# Substitutions in a nanobody against ribosomal silencing factor RsfS

A tryptophan on a β-strand stood out at this site on RsfS, amid a surface of strands, helices and loops. The target, from the Terrabacteria group, was paired with a nanobody (VHH). All structures and binding outcomes here were computed, and none was measured.

Target sequence: MSNQAKEMAQKIAEWIDEKKGKDIDVLNIENLSTIADYFVLASGTSTTQVQAIADHIEEKAEKFEEFSLLRKEGYREGRWILLDFNEVIVHVFHEEERDFYKLERLWQDAKNINLKRD

Starting nanobody: EVQLVESGGGLVQPGGSLRLSCAASGVTSDALIMGWFRQAPGKGREFVATHLQIGRPERTNYADSVKGRFTISRDNAGNSVYLQMNSLRAEDTAVYYCLFRDLVSLSRGSLGDYWGQGTQVTVSS

Backbone model:
């Protein structure tokens, strides 16, 4: 279960990178939250790119049995899109949204696993 | 429905202190961004402080202009956030807004932030 979630999160990070997503982070929240095992975070530079990243993740995920998209939020505005794959929740931000709330520093100050995607 | 109720604003002399409170109801997530922003007359809304709730320890961030003077915190129940404001200055005069963002569910409302109504802080001699 947790090993599968980690592999799912790593695949999602790769798919985001294929669409030139920025500031990709994989956060292990296993045992920190009852909601999910991993968050995957990324940014796009335009609402169109944010939507394109989300579309790409969905398209790639369809090819794998373990990926079941439960819900998608925020797609229409393209400023903060959430994709819920149950054990893994993906957040794709427009970079202006991420900067306005100073979210970048919050993630970098956390005790989270920085996976080898750097 | 998420509801945010702010309190603790008021009139205070320079160098004084105030403690703002924001009580949230209807929150069902344990993965939240909570924060404080402010808007002074003639200016846009600006960042003051944030607290990221994903397990522990606390993850906080502050605007440079308030660092060392303001402290964001929350109660153990997790549904209230506080802003302790010390060594207040005239430039801290603003309407202060509480922010909640649910990192798990964006479906309530427009998928954006939940904001309180604002509470006035006035620092005047």
């Amino acid at each position: 279960m947790s090993n599968q979630a980690k592999e799912m999160a790593q695949k999602i990070a790769e798919w985001i990178d294929e669409k030139k997503g920025k500031d990709i982070d994989v956060l292990n929240i296993e045992n920190l939250s009852t909601i999910a095992d991993y968050f995957v975070l990324a940014s796009g530079t335009s609402t169109t790119q944010v939507q394109a990243i989300a579309d790409h993740i969905e398209e790639k995920a369809e090819k794998f049995e373990e990926f079941s998209l439960l819900r998608k939020e925020g797609y229409r505005e393209g400023r903060w899109i959430l994709l819920d794959f149950n054990e893994v929740i993906v957040h794709v931000f427009h970079e202006e949204e991420r900067d306005f709330y100073k979210l970048e520093r919050l993630w970098q100050d956390a005790k989270n696993i920085n996976l080898k995607r750097d | 429905e998420v509801q945010l109720v702010e309190s603790g604003g008021g009139l205070v002399q320079p160098g004084g202190s105030l403690r703002l409170s924001c009580a949230a109801s209807g929150v069902t997530s344990d993965a939240l961004i909570m924060g404080w922003f402010r808007q002074a007359p003639g200016k846009g809304r600006e960042f003051v402080a944030t607290h990221l709730q994903i397990g522990r320890p606390e993850r906080t961030n502050y605007a440079d202009s308030v660092k060392g003077r303001f402290t964001i915190s929350r109660d153990n129940a997790g549904n209230s956030v506080y802003l302790q404001m010390n060594s207040l200055r005239a430039e801290d005069t603003a309407v202060y807004y509480c922010l909640f963002r649910d990192l798990v569910s964006l479906s309530r409302g427009s998928l954006g932030d939940y904001w309180g109504q604002g509470t006035q802080v006035t620092v005047s001699s």

Numbering runs sequentially along each chain, without an antibody scheme. The starting nanobody, the first incumbent, could not be placed reliably on the target.

## Serine 110 to glycine

Predicted affinity fell when CDR3 serine 110 became glycine. Neither version had a dependable pose, so no contact explained the drop.

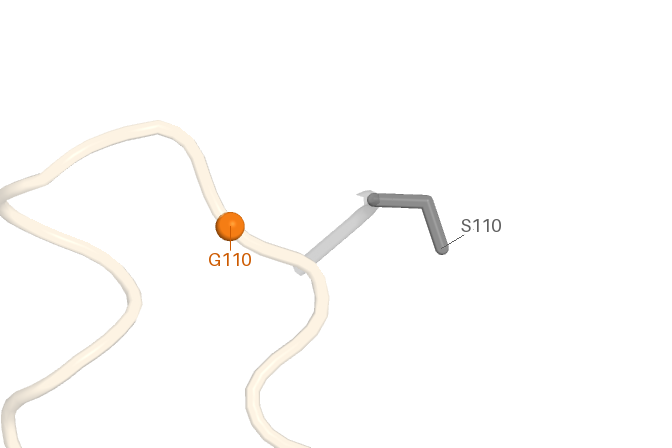
Serine 110 to glycine, old side chain gray and new orange, with no target residue (blue in close-ups) near enough to draw. Throughout, dashed lines are the polar contacts of just the one model drawn; a bond that most other predictions lack is treated as absent in the text.

## Leucine 111 to serine

Changing the neighboring leucine 111 to serine was disfavored by the calculation. The binding mode remained unresolved, and the start stayed the incumbent.

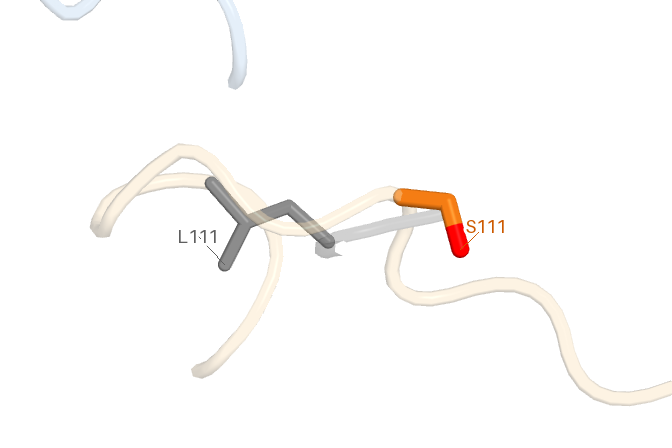
Leucine 111 to serine, with no target residue within drawing range.

## Arginine 59 to aspartate and valine 104 to glycine

With aspartate at CDR2 position 59 and glycine at CDR3 position 104, predicted affinity rose, making this the incumbent. A defined pose emerged, in which the Gly104 backbone hydrogen-bonded to target Arg71, although Asp59 sat near the similarly charged target Asp109. Removing the valine side chain may have let the backbone approach, but neither substitution was tested alone.

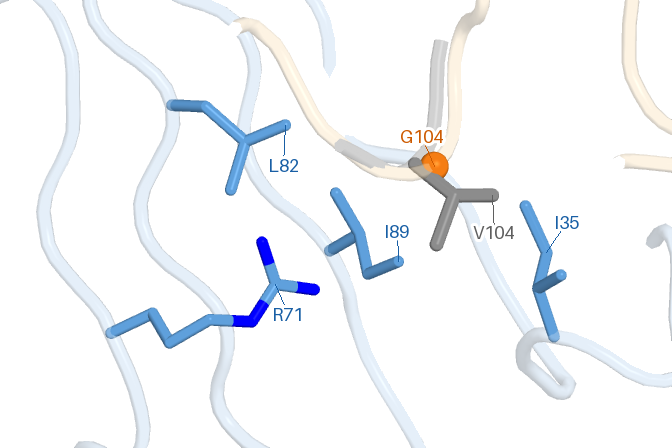
Valine 104 to glycine, with target Ile35, Arg71, Leu82 and Ile89.

## Proline 57 to phenylalanine and aspartate 59 to arginine

Introducing Phe57 and restoring Arg59 in CDR2 was predicted to boost binding, and both were kept. Pro57 had made no lasting contact, whereas the ring lay against target Leu32, Asp109, Ala110 and Ile113. Arg59 replaced the like-charge pairing with a salt bridge to target Asp109.

Binder Ile54 also reached target Leu32, while hydrogen bonds from binder Asp30 to target Thr34 and binder Asp113 to target Tyr101 disappeared. Better packing and charge pairing together probably outweighed those losses.

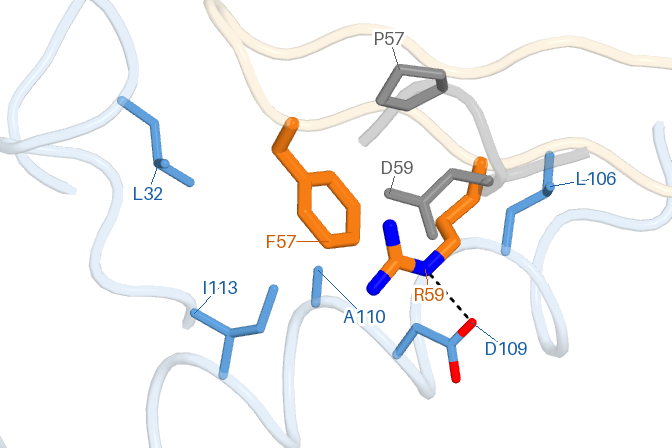
Proline 57 to phenylalanine and aspartate 59 to arginine, with target Leu32, Asp109, Ala110 and Ile113.

## Aspartate 30 to tryptophan

Tryptophan at CDR1 position 30 was predicted to diminish binding sharply. Asp30 had rested against target Ser33 and hydrogen-bonded to it, and the new design had no reliable pose. A bulky ring probably suited this polar loop segment poorly.

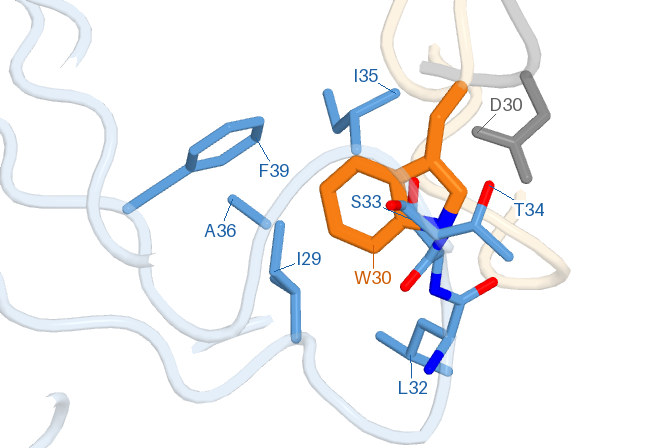
Aspartate 30 to tryptophan, with target Ser33, Thr34 and Ile35.

## Serine 29 to tyrosine and leucine 111 to serine

The design carrying Tyr29 in CDR1 and Ser111 in CDR3 was predicted to bind far more weakly. In the incumbent, Ser29 grazed target Ile35 and Leu111 leaned on target Tyr101. Crowding or lost hydrophobic contact could explain why the pose became uncertain.

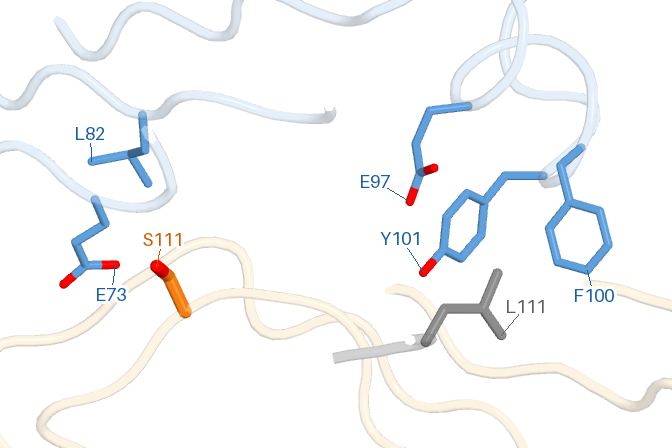
Leucine 111 to serine, with target Glu97, Phe100 and Tyr101.

## Isoleucine 33 to valine and arginine 101 to histidine

Valine at CDR1 position 33 with histidine at CDR3 position 101 was disfavored by the calculation. Ile33 had touched target Leu103 and Trp107, but the shorter valine reached only Leu103. His101 kept arginine's contact with target Trp80, and binder Asp30 regained a hydrogen bond to the target Thr34 backbone. Reduced packing or loss of positive charge may have been responsible.

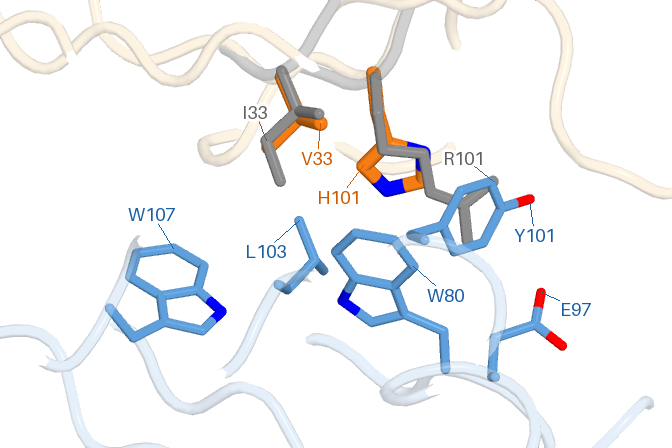
Isoleucine 33 to valine and arginine 101 to histidine, with target Trp80, Glu97, Leu103 and Trp107.

## Isoleucine 54 to tryptophan and serine 105 to lysine

With Trp54 in CDR2 and Lys105 in CDR3, predicted affinity fell steeply. Ile54 had nestled among target Ile29, Leu32 and Phe39, while Ser105 hydrogen-bonded to target Glu73. No trustworthy pose remained. Tryptophan may have overfilled the hydrophobic patch, though lysine could also have contributed.

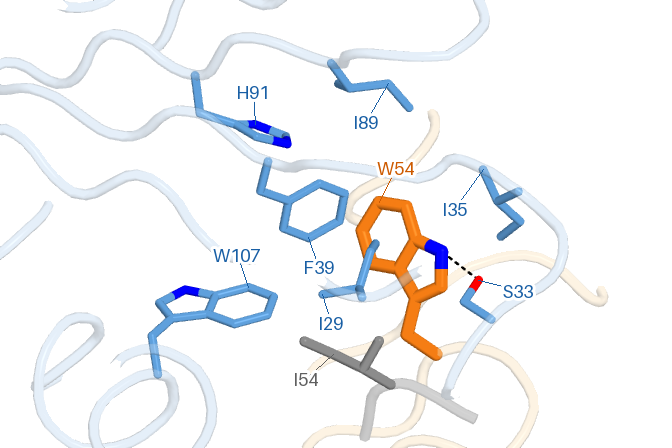
Isoleucine 54 to tryptophan, with target Ile29, Phe39 and Trp107.

## Arginine 101 to glutamate

Changing arginine 101 to glutamate was strongly disfavored by the calculation. Arginine had lain against target Trp80, whereas glutamate found no stable partner, and binder Phe57 lost target Ile113. An aromatic surface with target Glu97 nearby plausibly preferred a long cation, which would also fit the earlier histidine result.

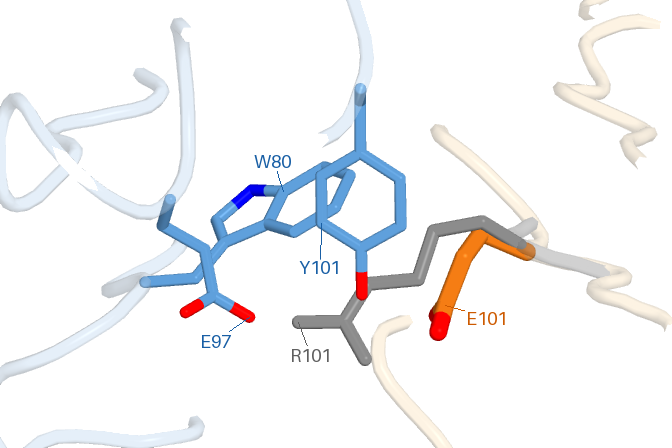
Arginine 101 to glutamate, with target Trp80, Glu97 and Tyr101.

## Leucine 52 to glycine and glycine 55 to proline

Placing Gly52 and Pro55 in CDR2 was predicted to diminish binding greatly. Leu52 had covered target Leu106 and Trp107, and Gly55 had skimmed target Leu32. The pose became unreliable, perhaps because glycine removed packing or proline constrained the loop.

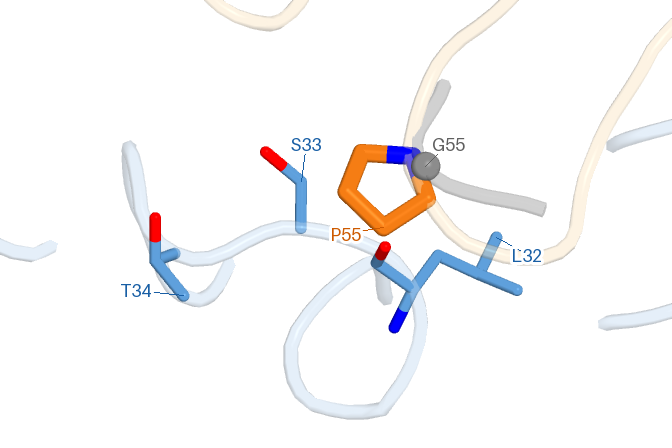
Glycine 55 to proline, with target Leu32, Ser33 and Thr34.

## Glycine 55 to arginine and leucine 111 to alanine

The design with Arg55 and Ala111 was predicted to bind much more weakly, and could not be placed with confidence. Arginine may have lacked room where glycine brushed target Leu32, or alanine may have been too short to replace leucine against target Tyr101.

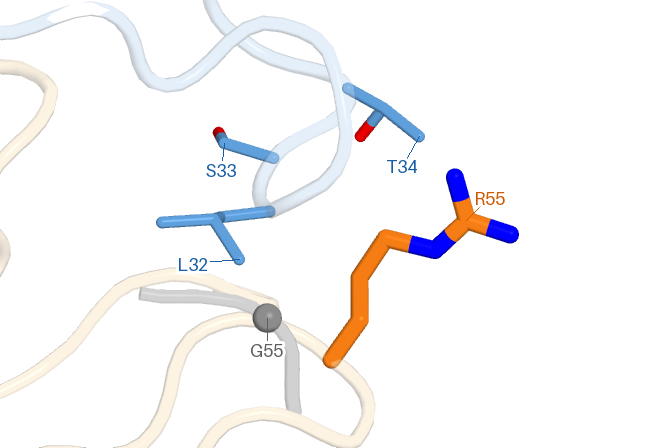
Glycine 55 to arginine, with target Leu32, Ser33 and Thr34.

## Serine 29 to proline and glycine 104 to aspartate

When Pro29 and Asp104 were introduced, predicted affinity fell sharply. The incumbent's light contact from Ser29 to target Ile35 and backbone bond from Gly104 to target Arg71 gave way to an uncertain pose. A need for glycine at 104 would fit the earlier valine replacement, but proline confounded the comparison.

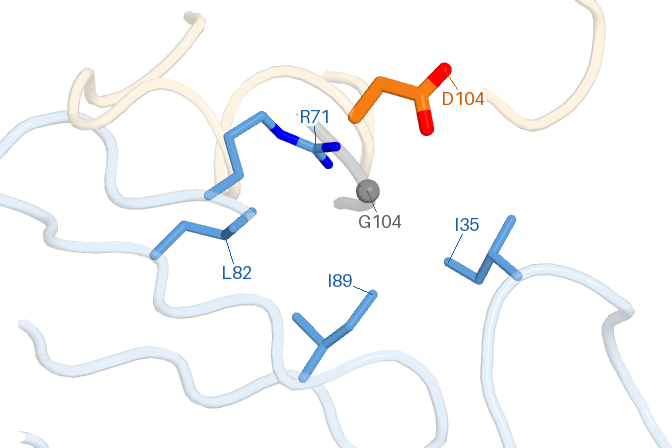
Glycine 104 to aspartate, with target Ile35, Arg71, Leu82 and Ile89.

## Serine 29 to glycine and aspartate 30 to leucine

Gly29 with Leu30 was heavily disfavored by the calculation, leaving no convincing pose. Leucine's side chain could not reproduce the Asp30 hydrogen bond to target Ser33, and glycine may have loosened CDR1 beside target Ile35.

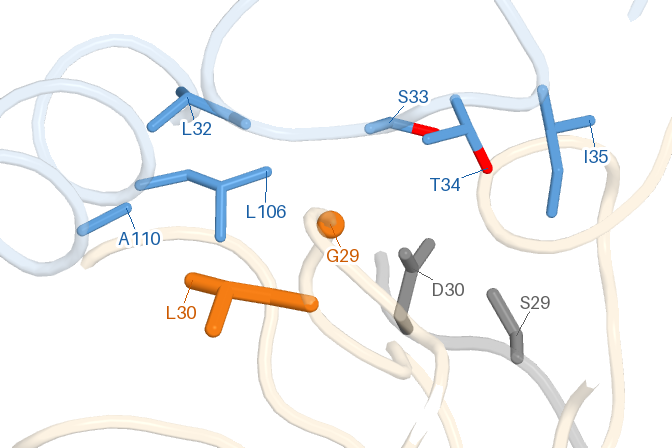
Serine 29 to glycine and aspartate 30 to leucine, with target Ser33, Thr34 and Ile35.

## Isoleucine 54 to leucine

With leucine at 54, the nanobody was predicted to bind more tightly and became the incumbent. Leu54 kept target Phe39 but released Ile29 and Leu32, and binder Arg59 lost its salt bridge to target Asp109. In exchange, binder Asp30 hydrogen-bonded to the side chain and backbone of target Thr34, and binder Thr50 to the backbone of target Tyr101. Moving the side-chain branch apparently let the wider interface settle better.

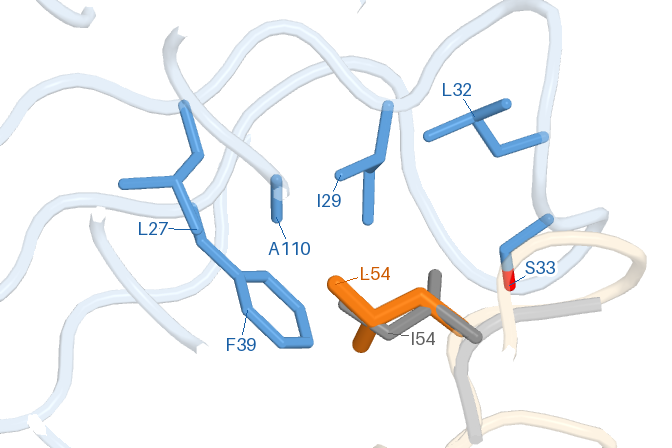
Isoleucine 54 to leucine, with target Ile29, Leu32 and Phe39.

## Serine 110 to lysine

Lysine at 110 was predicted to diminish binding severely. Serine had only brushed target Glu77, and lysine held no steady contact. Binder Leu54 gained target Leu32, and binder Arg59 recovered its salt bridge. However, binder Thr50 and Asn61 lost hydrogen bonds to the target backbone at Tyr101 and Lys102, and binder Arg101 lost a salt bridge to target Glu97. The cost seemed to come from this wider shift.

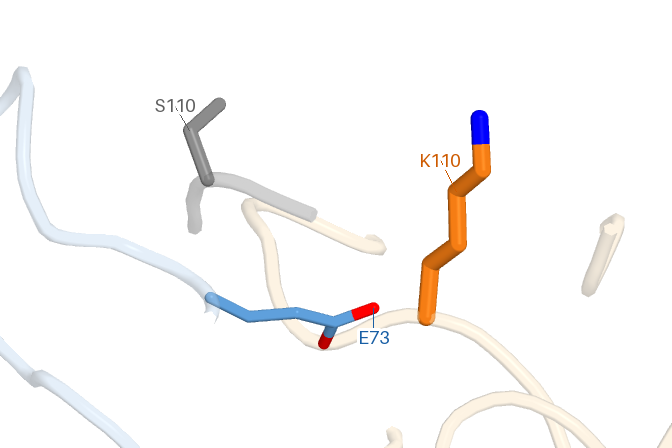
Serine 110 to lysine, with target Glu73.

## Aspartate 30 to glycine and leucine 111 to proline

With Gly30 and Pro111, predicted affinity fell far below the incumbent's, and the pose became indeterminate. Glycine removed the side chain that bonded to target Ser33 and Thr34. Leu111 no longer had a persistent target contact, but proline could have distorted CDR3.

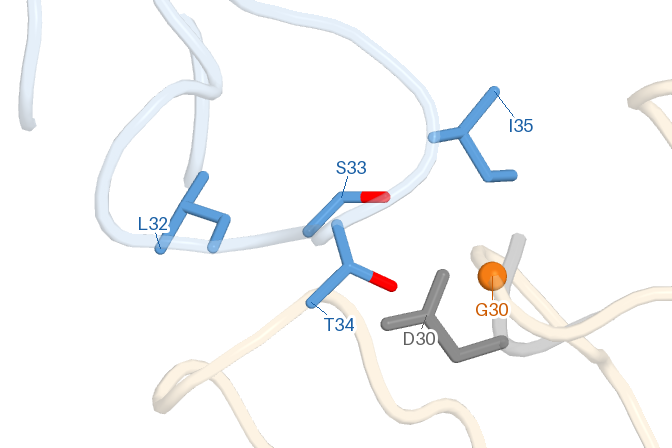
Aspartate 30 to glycine, with target Leu32, Ser33, Thr34 and Ile35.

## The resulting nanobody

The best design combined isoleucine 54 to leucine, proline 57 to phenylalanine and valine 104 to glycine. It was predicted to bind far more tightly than the start, with moderate confidence in its interface.

Final sequence: EVQLVESGGGLVQPGGSLRLSCAASGVTSDALIMGWFRQAPGKGREFVATHLQLGRFERTNYADSVKGRFTISRDNAGNSVYLQMNSLRAEDTAVYYCLFRDLGSLSRGSLGDYWGQGTQVTVSS

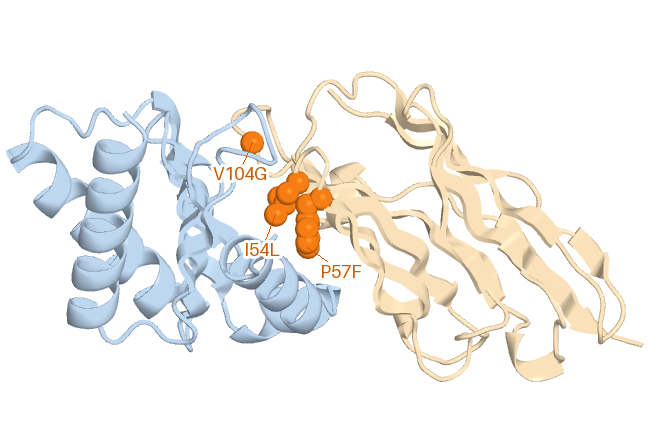
The final complex, target pale blue and binder pale orange, with side chains differing from the start as orange spheres.

## What the predictions favored

The predictions favored well-fitted hydrophobic side chains: binder Leu52 against target Leu106 and Trp107, Leu54 against target Phe39, and Phe57 between target Leu32 and the helix bearing Ile113. Binder Leu103, never varied, contacted target Phe39, Trp80, His91 and Trp107, while framework Phe37 and Trp115 met target Phe100.

Around that core, the favored binder offered a small hydrogen-bond acceptor, Asp30, to target Ser33 and Thr34, a long cation, Arg101, to target Trp80 and Glu97, and an unobstructed Gly104 backbone to target Arg71.

The clearest things to avoid were tryptophan at 30, glutamate at 101 and lysine at 110, each disfavored alone. New loop prolines, bulk at 54 or 55, and shorter side chains at 33 or 52 also looked unpromising, though that evidence came only from paired substitutions.